# Designing a minibinder against a Bdellovibrio acyl-CoA thioesterase

The target, an acyl-CoA thioesterase from Bdellovibrio sp.: MSEVYKSKMTVLFHQADPAGIMFFAHVFTLAHNAYEGFIQACGFDWKDWFAEPKFLVPIRHSEADYLRPFRAGESYEIEARVTEISSTSFKIHYDFLNGPHKHAVVQMVHTCIDPKTFQKSNLPEEVKLGLKTFYHQSEKLP

The starting design, a 66-residue minibinder: MFFSYKLILDAMDKEAKKTEKKISKIDYTKARVEMDAVINPDGGVSFTQKATFESDGKTVVIELKT

Co-folded model of the target and the binder:
């Protein structure tokens, strides 16, 4: 049974304009905040993943759809699902929710590269295994 | 490399803020943003962004390249 990674975020005062509306492009950094918790939920250590990595999995592509405004002081749930796993790459789909309302959708594609050569390389098998816990076919997303 | 991840996130944030300044006077209802990053052999990052906004029934497209 595939899992969904869930976290919460609250729009902070400094992230909003004078009308209290967050600029939607901040959703990329907010999705990345959720990503940092997500890799730990997959069983990986933050330091090994980001600070002292034996392999790099940088973002090579991201896209976001901003569907409803985010308001300062309000909280949103982020649901993360892995929708693609290949030999070298994986894609994570993030839904930003307030109750029944979807405020944004973010998708990020990560590609594994060798930190010595910066050339594309295969994902370690333990990485693919950890990601599969959260795997959902993209055509079956809610 | 910690710096490689930081560079991509910082680029995404920086370009999003530039887009915000360009559209600060445009009333829009929906937006879509696409970003692509490539880590070069020397560890540098090449970055592109395309932002699409719906405003007054029209689509406004902003493209950036580094």
């Amino acid at each position: 049974m595939s899992e969904v990674y869930k976290s919460k975020m609250t729009v902070l005062f400094h992230q909003a304009d004078p009308a209290g509306i967050m600029f939607f492009a901040h959703v990329f950094t907010l999705a990345h905040n959720a990503y940092e918790g997500f890799i730990q939920a997959c069983g990986f250590d933050w330091k090994d993943w980001f600070a002292e990595p034996k392999f790099l999995v940088p973002i090579r592509h991201s896209e976001a759809d901003y569907l409803r405004p985010f308001r300062a002081g309000e909280s949103y749930e982020i649901e993360a699902r892995v929708t693609e796993i290949s030999s070298t790459s994986f894609k994570i789909h993030y839904d930003f929710l307030n109750g029944p309302h979807k405020h944004a959708v973010v998708q990020m594609v990560h590609t594994c590269i060798d930190p010595k050569t910066f050339q594309k390389s295969n994902l370690p098998e333990e990485v693919k295994l950890g990601l599969k816990t959260f795997y959902h076919q993209s055509e079956k997303l809610p | 490399m910690f710096f490689s991840y930081k560079l991509i996130l910082d680029a995404m944030d920086k370009e999003a803020k530039k887009t915000e300044k360009k559209i600060s006077k445009i009333d829009y209802t929906k937006a879509r943003v696409e970003m692509d990053a490539v880590i070069n052999p020397d560890g540098g990052v090449s970055f592109t962004q395309k932002a699409t906004f719906e405003s007054d029934g029209k689509t406004v497209v902003i493209e950036l390249k580094t």

The site on the target combines helical surfaces with a β-strand. The helices present Phe24, Ala25, Phe28, Thr29 and His32, along with Trp46, Phe50 and Ala51. The strand runs from Arg60 to Tyr66, and nearby loops supply Phe23, Val57, Pro58, Ile59 and Phe118. The binder lays its first helix across the largely nonpolar part of this surface and pairs its first strand with the target's strand through backbone hydrogen bonds.

All structures here are models, and every effect on binding is a computed estimate that has not been tested by experiment. Each candidate is made by editing the running best, initially the starting design, and is then compared with it.

## Candidate 1: M12L

M12L, in the binder's first helix, performs about as well in silico as the starting design. Met12 packs against the target's Phe28, whereas leucine only grazes the target's Phe23. Both side chains are hydrophobic and similar in size, which may explain why the exchange is tolerated. The running best keeps Met12.

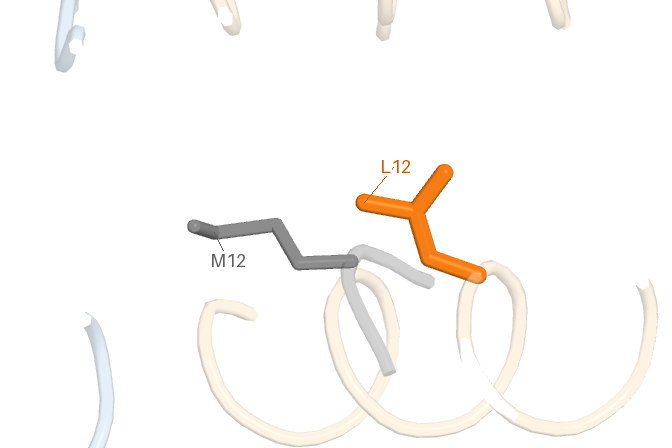
M12L, with the old binder laid onto the new pose and no target residue near enough to draw; close-ups show the old side chain in gray, the new one in orange and any target residues in blue. Each close-up shows one of several predicted models, with close polar atoms joined by dashes; a bond that most other predictions lack is treated as absent in the text.

## Candidate 2: D13F

With D13F, one step along the helix, the candidate outperforms the running best in silico. Asp13 makes only glancing contact with the target's Thr29, but phenylalanine rests against the target's Ala25 and His26. The ring probably covers surface that a short, charged side chain cannot. Elsewhere, binder Leu9 gains contact with target Thr29, and binder Tyr28 forms a backbone hydrogen bond with target Leu67. D13F is carried forward.

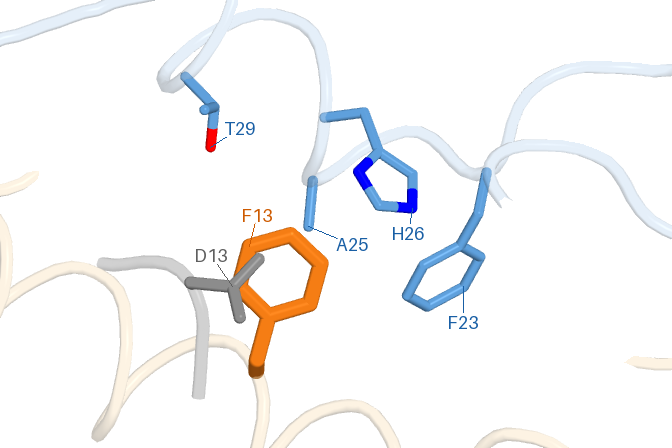
D13F beside target residues Phe23, Ala25, His26 and Thr29.

## Candidate 3: Y5F, V33R and D36Q

The combination of Y5F in the helix with V33R and D36Q in the first strand underperforms in silico by a wide margin. In the running best, binder Tyr5 lies against target His32, and binder Asp36 hydrogen-bonds to target His61. Binder Val33 pairs with the backbone of target Ala64 while its side chain sits among the target's Phe24, Phe28 and Tyr66.

After the edits, the binder cannot be placed reliably on the target, so there are no new contacts to interpret. Forcing a long, charged arginine into an aromatic cluster is a plausible cause, but the three effects cannot be separated. None of the edits is kept.

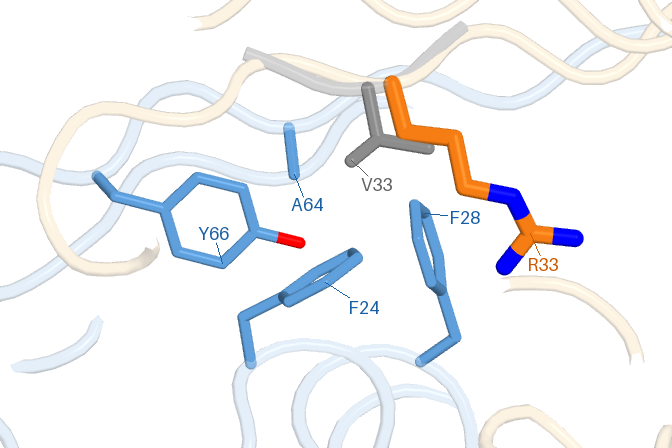
V33R with target residues Phe24, Phe28, Ala64 and Tyr66.

## Candidate 4: M12V, F13N and D36E

Made together, M12V, F13N and D36E underperform the running best in silico. Binder Met12 packs on the target's Ala25 and Phe28, while valine touches Phe24 instead. Binder Phe13 covers the target's Ala25 and His26, while asparagine merely brushes Phe23. On the strand, Glu36 preserves the hydrogen bond that Asp36 makes to target His61.

The Leu9 and Tyr28 contacts that the binder gained with D13F also disappear. Shrinking two neighboring helix side chains probably weakens the packing, although no single edit can be blamed. The running best is unchanged.

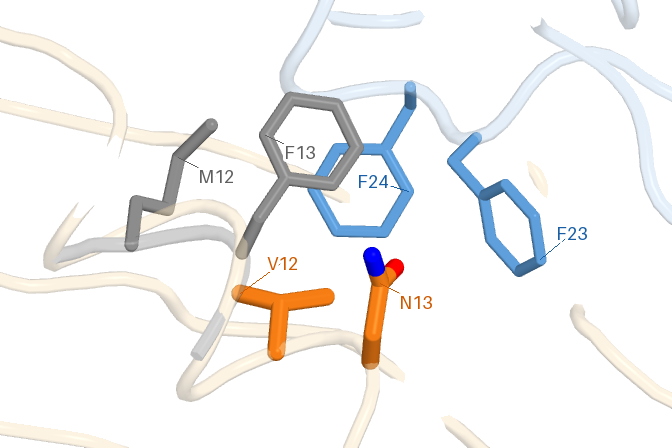
F13N and M12V near target Phe23 and Phe24, with the old binder laid onto the new pose.

## Candidate 5: R32H

R32H, in the binder's first strand, outperforms the running best in silico. Arg32 forms salt bridges with the target's Glu63 and Asp65. Histidine gives these up, but packs against both residues and hydrogen-bonds to Asp65. Binder Glu34 also comes close to target Glu63, bringing like charges together.

Charge pairing alone therefore does not explain the result. Exposed salt bridges often contribute little because water competes for the charges, and a compact ring with less flexibility to lose may suit this spot better. His32 joins the running best.

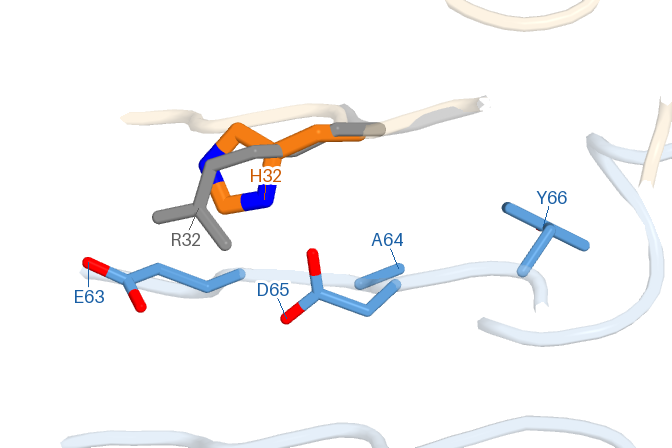
R32H opposite target residues Glu63, Ala64, Asp65 and Tyr66.

## Candidate 6: I8M, M35Q and A37I

A candidate carrying I8M in the helix and M35Q and A37I in the strand outperforms the running best in silico. Binder Ile8 hardly reaches the target's Pro58 and Ile59, whereas the longer methionine packs on both. Binder Gln35 retains the contact with target Phe28 and the backbone bonds that Met35 makes, and adds a hydrogen bond to target Ser62. Binder Ile37 keeps the backbone pairing with target Arg60 and, unlike alanine, also reaches target Ile59.

Elsewhere, binder Pro41 settles against target Phe118, while binder Ile39 loses contact with target Ile113. Fuller packing around target Ile59 is a reasonable explanation, but the credit belongs to the group. All three edits are carried forward.

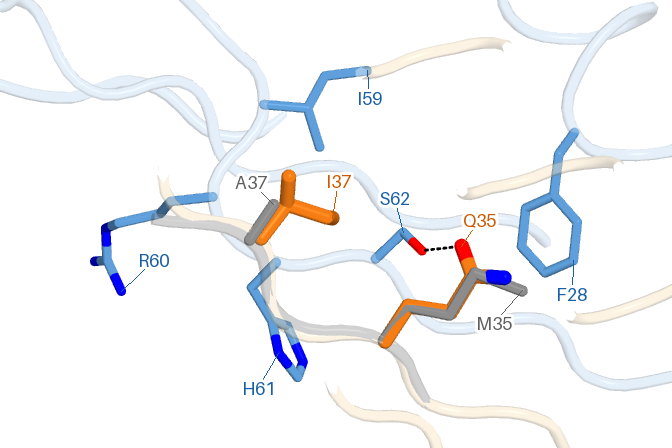
M35Q and A37I with target residues Phe28, Ile59, Arg60, His61 and Ser62.

## Candidate 7: E20Q

E20Q, farther along the binder's helix, underperforms in silico. Glu20 packs against the target's Phe23 and Phe24 and hydrogen-bonds to the backbone of Phe24 and Ala25. Glutamine keeps the packing and the bond to Phe24, but not the bond to Ala25.

These target residues begin a helix, where free backbone NH groups and a partial positive charge tend to favor a carboxylate. A neutral amide of the same size is probably a weaker partner. Glu20 stays.

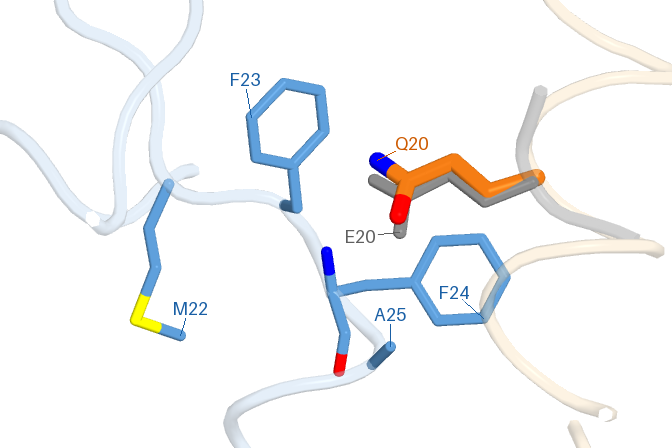
E20Q beside target residues Met22, Phe23, Phe24 and Ala25.

## Candidate 8: A11K

The helix edit A11K underperforms the running best in silico. Neither alanine nor lysine makes a lasting contact with the target. Farther away, binder Pro41 leaves target Phe118 and binder Ile39 regains target Ile113. The contacts offer no direct explanation, and the edit is dropped.

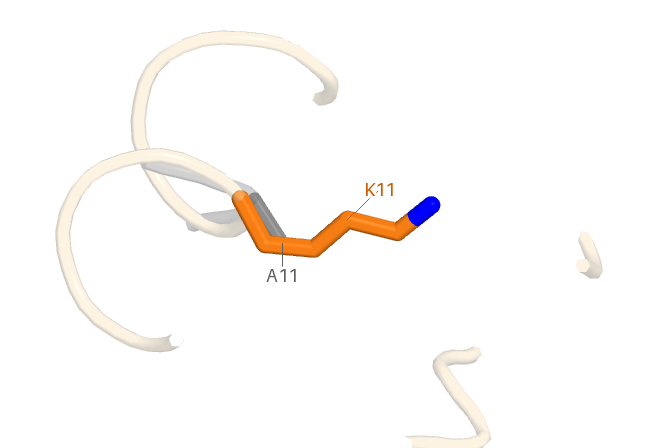
A11K, with no target residue close enough to be drawn.

## Candidate 9: N40D

Making N40D at the end of the binder's first strand gives a candidate that underperforms in silico. Asparagine and aspartate both just skim the target's Phe118. The differences lie elsewhere: binder Pro41 loses target Phe118, binder Met1 loses target Pro53, and binder Ile39 picks up target Ile113. The added charge may unsettle this edge of the interface, though the evidence is indirect. Asn40 is retained.

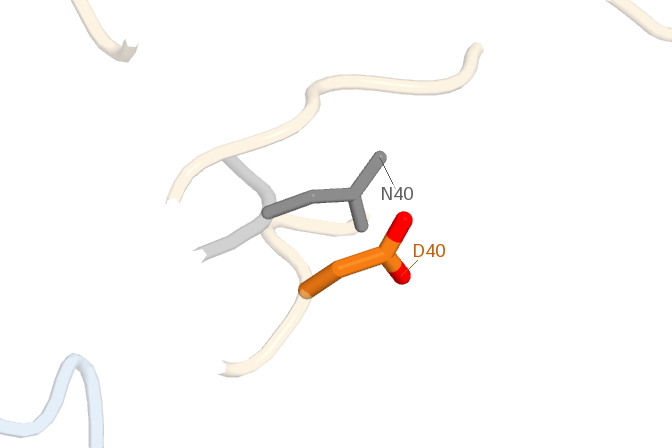
N40D, shown without target residues because none lies near enough.

## Candidate 10: M8E

M8E, in the helix, heavily underperforms the running best in silico. Like methionine, glutamate packs on the target's Pro58 and Ile59, and it even adds a hydrogen bond to the Ile59 backbone. Binder Pro41, meanwhile, loses target Phe118. The likely problem is the cost of stripping water from a carboxylate beside nonpolar side chains, which the new bond may not repay. Met8 remains.

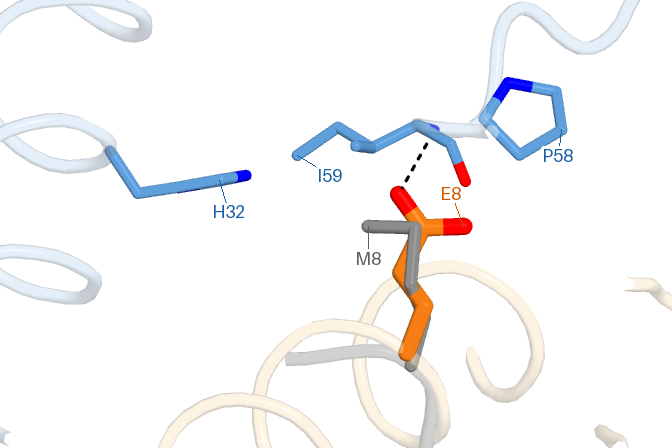
M8E among target residues His32, Pro58 and Ile59.

## Candidate 11: Y5E

With Y5E, a turn earlier in the helix, the design underperforms sharply in silico. In the running best, Tyr5 packs against the target's Phe50, Val57 and Pro58 and hydrogen-bonds to the Val57 backbone. Glutamate still touches Phe50 and bonds to the target's His32, but loses Val57 and Pro58. Binder Met1, Met8 and Pro41 lose contacts too. Replacing a broad ring with a charge probably leaves this hydrophobic pocket poorly filled. The edit is discarded.

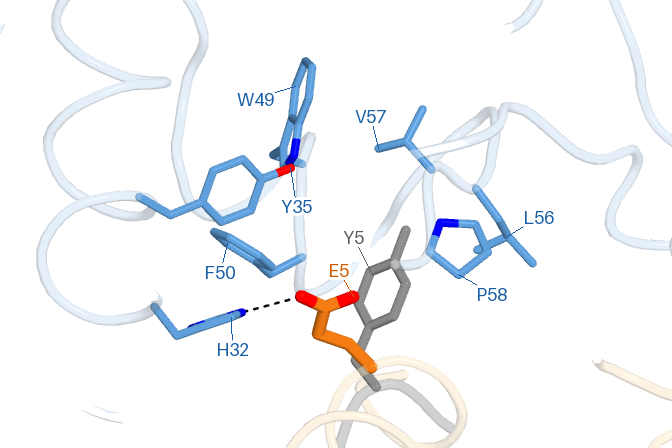
Y5E with target residues His32, Tyr35, Trp49, Phe50, Leu56, Val57 and Pro58.

## Candidate 12: E20A

E20A underperforms in silico by a large margin. Alanine makes no sustained target contact, so both the packing of binder Glu20 on target Phe23 and Phe24 and its bonds to the target backbone vanish. At the helix's other end, binder Tyr5 trades target Phe50 for His32, Ile59 and Met108, and binder Phe2 loses target Ala51. Such distant changes suggest that Glu20 helps position the whole helix. The running best stands.

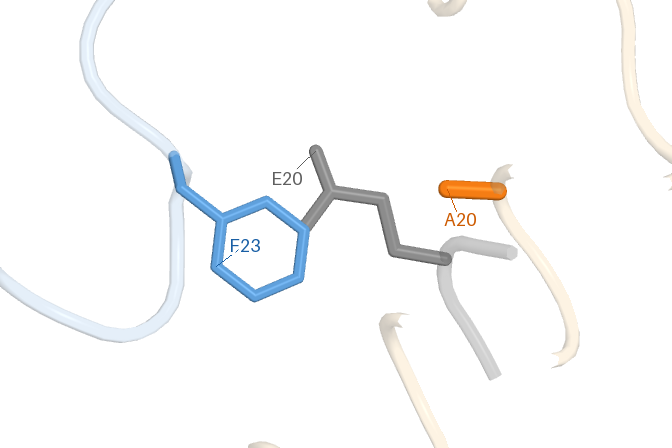
E20A near target Phe23, with the old binder laid onto the new pose.

## Candidate 13: E20R

Reversing the charge with E20R yields a candidate that greatly underperforms in silico. Arginine still packs on the target's Phe23, but loses the contact with Phe24 and the hydrogen bonds to the Phe24 and Ala25 backbone. Binder Phe2 also comes away from target Trp46 and Ala51. Arginine's side chain donates hydrogen bonds, so it is presumably a poor match for the start of a helix, which calls for an acceptor. Glu20 is kept.

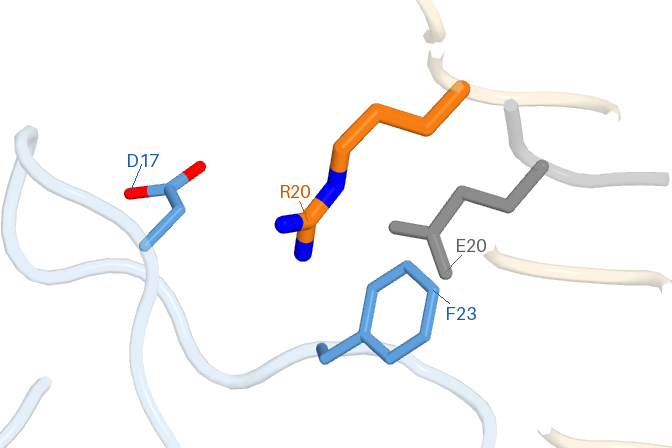
E20R near target Asp17 and Phe23, with the old binder laid onto the new pose.

## Candidate 14: E34V

E34V, in the binder's first strand, outperforms the running best in silico. Glu34 lies against the target's Glu63, placing negative charges side by side. Valine keeps the packing without the charge, and its branched shape is well suited to a β-strand. Either property could contribute.

Binder Lys21 gains contact with target Phe23, while binder Gln35 loses its bond to target His61 and the additional one to Ser62, suggesting that those bonds are dispensable. Val34 is carried forward.

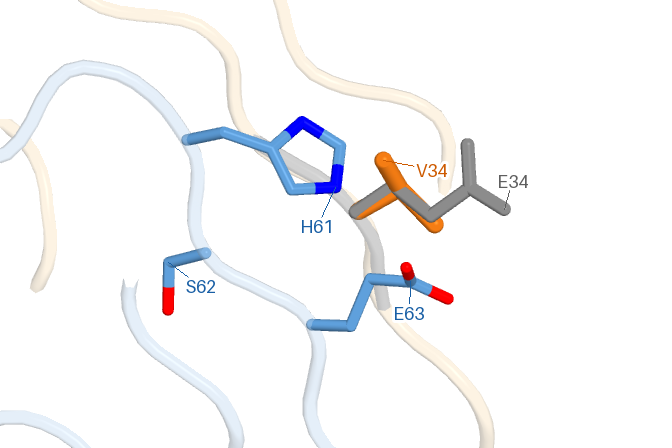
E34V across from target residues His61, Ser62 and Glu63.

## Candidate 15: E20Q

Applied to the running best that now contains Val34, E20Q underperforms in silico. This time glutamine matches glutamate's contacts, packing on the target's Phe23 and Phe24 and bonding to the backbone of both Phe24 and Ala25. Binder Lys21 loses target Phe23, however, and binder Tyr28 loses target Ile21 and Pro69. Since glutamine falls short with or without the Ala25 bond, the negative charge itself probably matters. The edit is not kept.

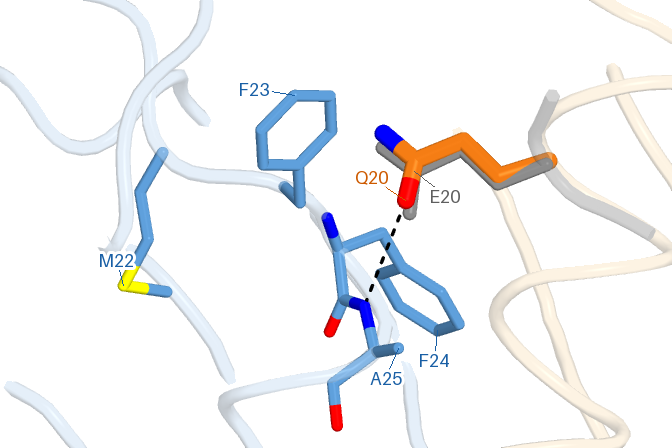
E20Q in the Val34 design, beside target residues Met22, Phe23, Phe24 and Ala25.

## Candidate 16: T48K

T48K, in the binder's second strand, comes out about level with the running best in silico. Neither threonine nor lysine engages the target consistently, and a new contact between binder Ala31 and target Phe24 brings no evident benefit. Thr48 stays.

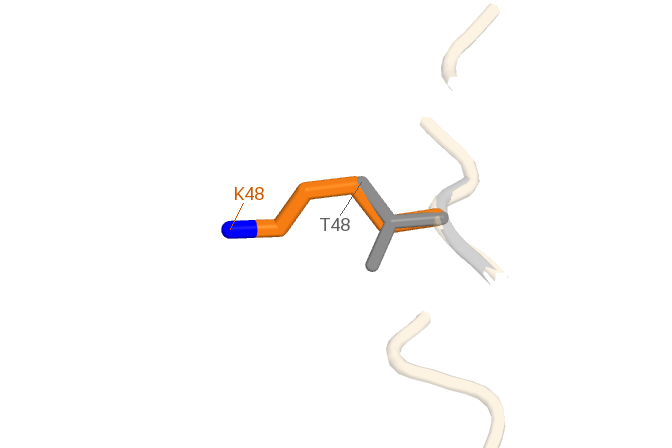
T48K, with no target residue within drawing distance.

## Candidate 17: L9M

The helix edit L9M underperforms in silico, and by a wide margin. Leu9 packs on the target's Thr29 and His32, while methionine retains only His32. Binder Lys21 and Pro41 lose their contacts with target Phe23 and Phe118, and new hydrogen bonds from the binder's strand to target Ser62 and Glu63 do not compensate. Leucine's branched shape may fit here better than a flexible chain, although the local change hardly accounts for so large an effect. Leu9 is retained.

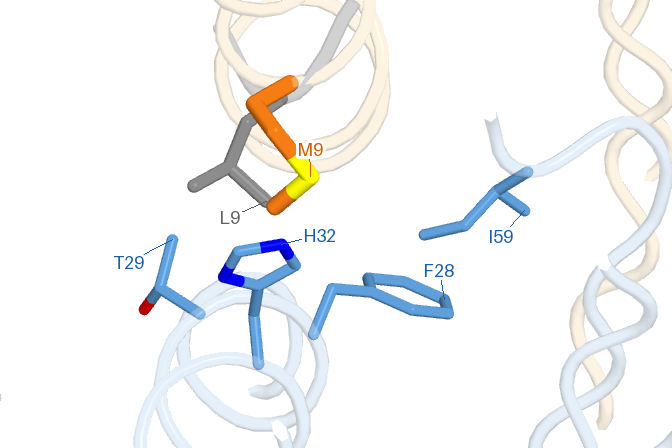
L9M with target residues Phe28, Thr29, His32 and Ile59.

## The resulting design

The overall best is candidate 14, which carries I8M, D13F, R32H, E34V, M35Q and A37I. It far outperforms the starting design in silico, and its interface is predicted with confidence.

Its sequence: MFFSYKLMLDAMFKEAKKTEKKISKIDYTKAHVVQDIVINPDGGVSFTQKATFESDGKTVVIELKT

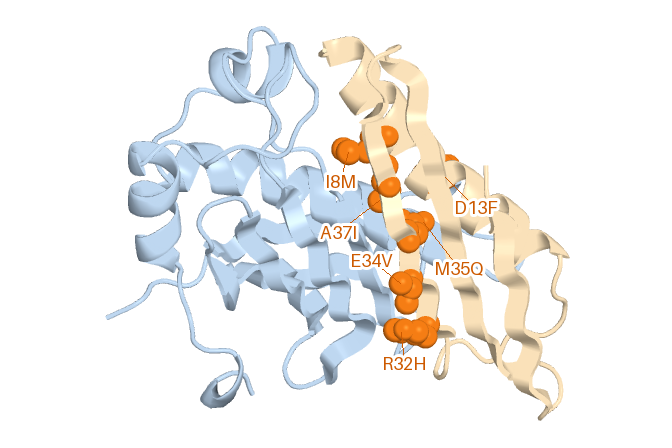
The final complex, with the target in pale blue, the binder in pale orange and the side chains that differ from the start as orange spheres.

## What this target wants from a binder

The predictions favor a helix with well-fitted, largely nonpolar side chains facing the target. Binder Phe2 and Tyr5 supply aromatic rings around target Phe50, Met8 reaches target Pro58 and Ile59, and Met12 meets target Phe28, with leucine tolerated in its place. Position 9 prefers leucine to methionine against target Thr29 and His32, and position 13 benefits from an aromatic ring over target Ala25 and His26. At binder position 20, glutamate is favored over every alternative tried, probably because it caps the target helix beginning at Phe24.

Along the binder's strand, the models favor backbone pairing with the target's Arg60 to Tyr66 segment. Binder Val33 and Ile37 provide nonpolar packing against the target's aromatic cluster and Ile59, although neither is tested alone. Opposite the target's Glu63 and Asp65, histidine is preferred to arginine at binder position 32, and valine to glutamate at position 34.

The predictions argue against placing glutamate at binder positions 5 or 8, removing or reversing the charge at position 20, and setting an acid beside target Glu63. Added charges at binder positions 11 and 40 are also disfavored, for less clear reasons. An extra hydrogen bond is not expected to improve binding when it comes at the price of poorer packing or a charge on a nonpolar surface.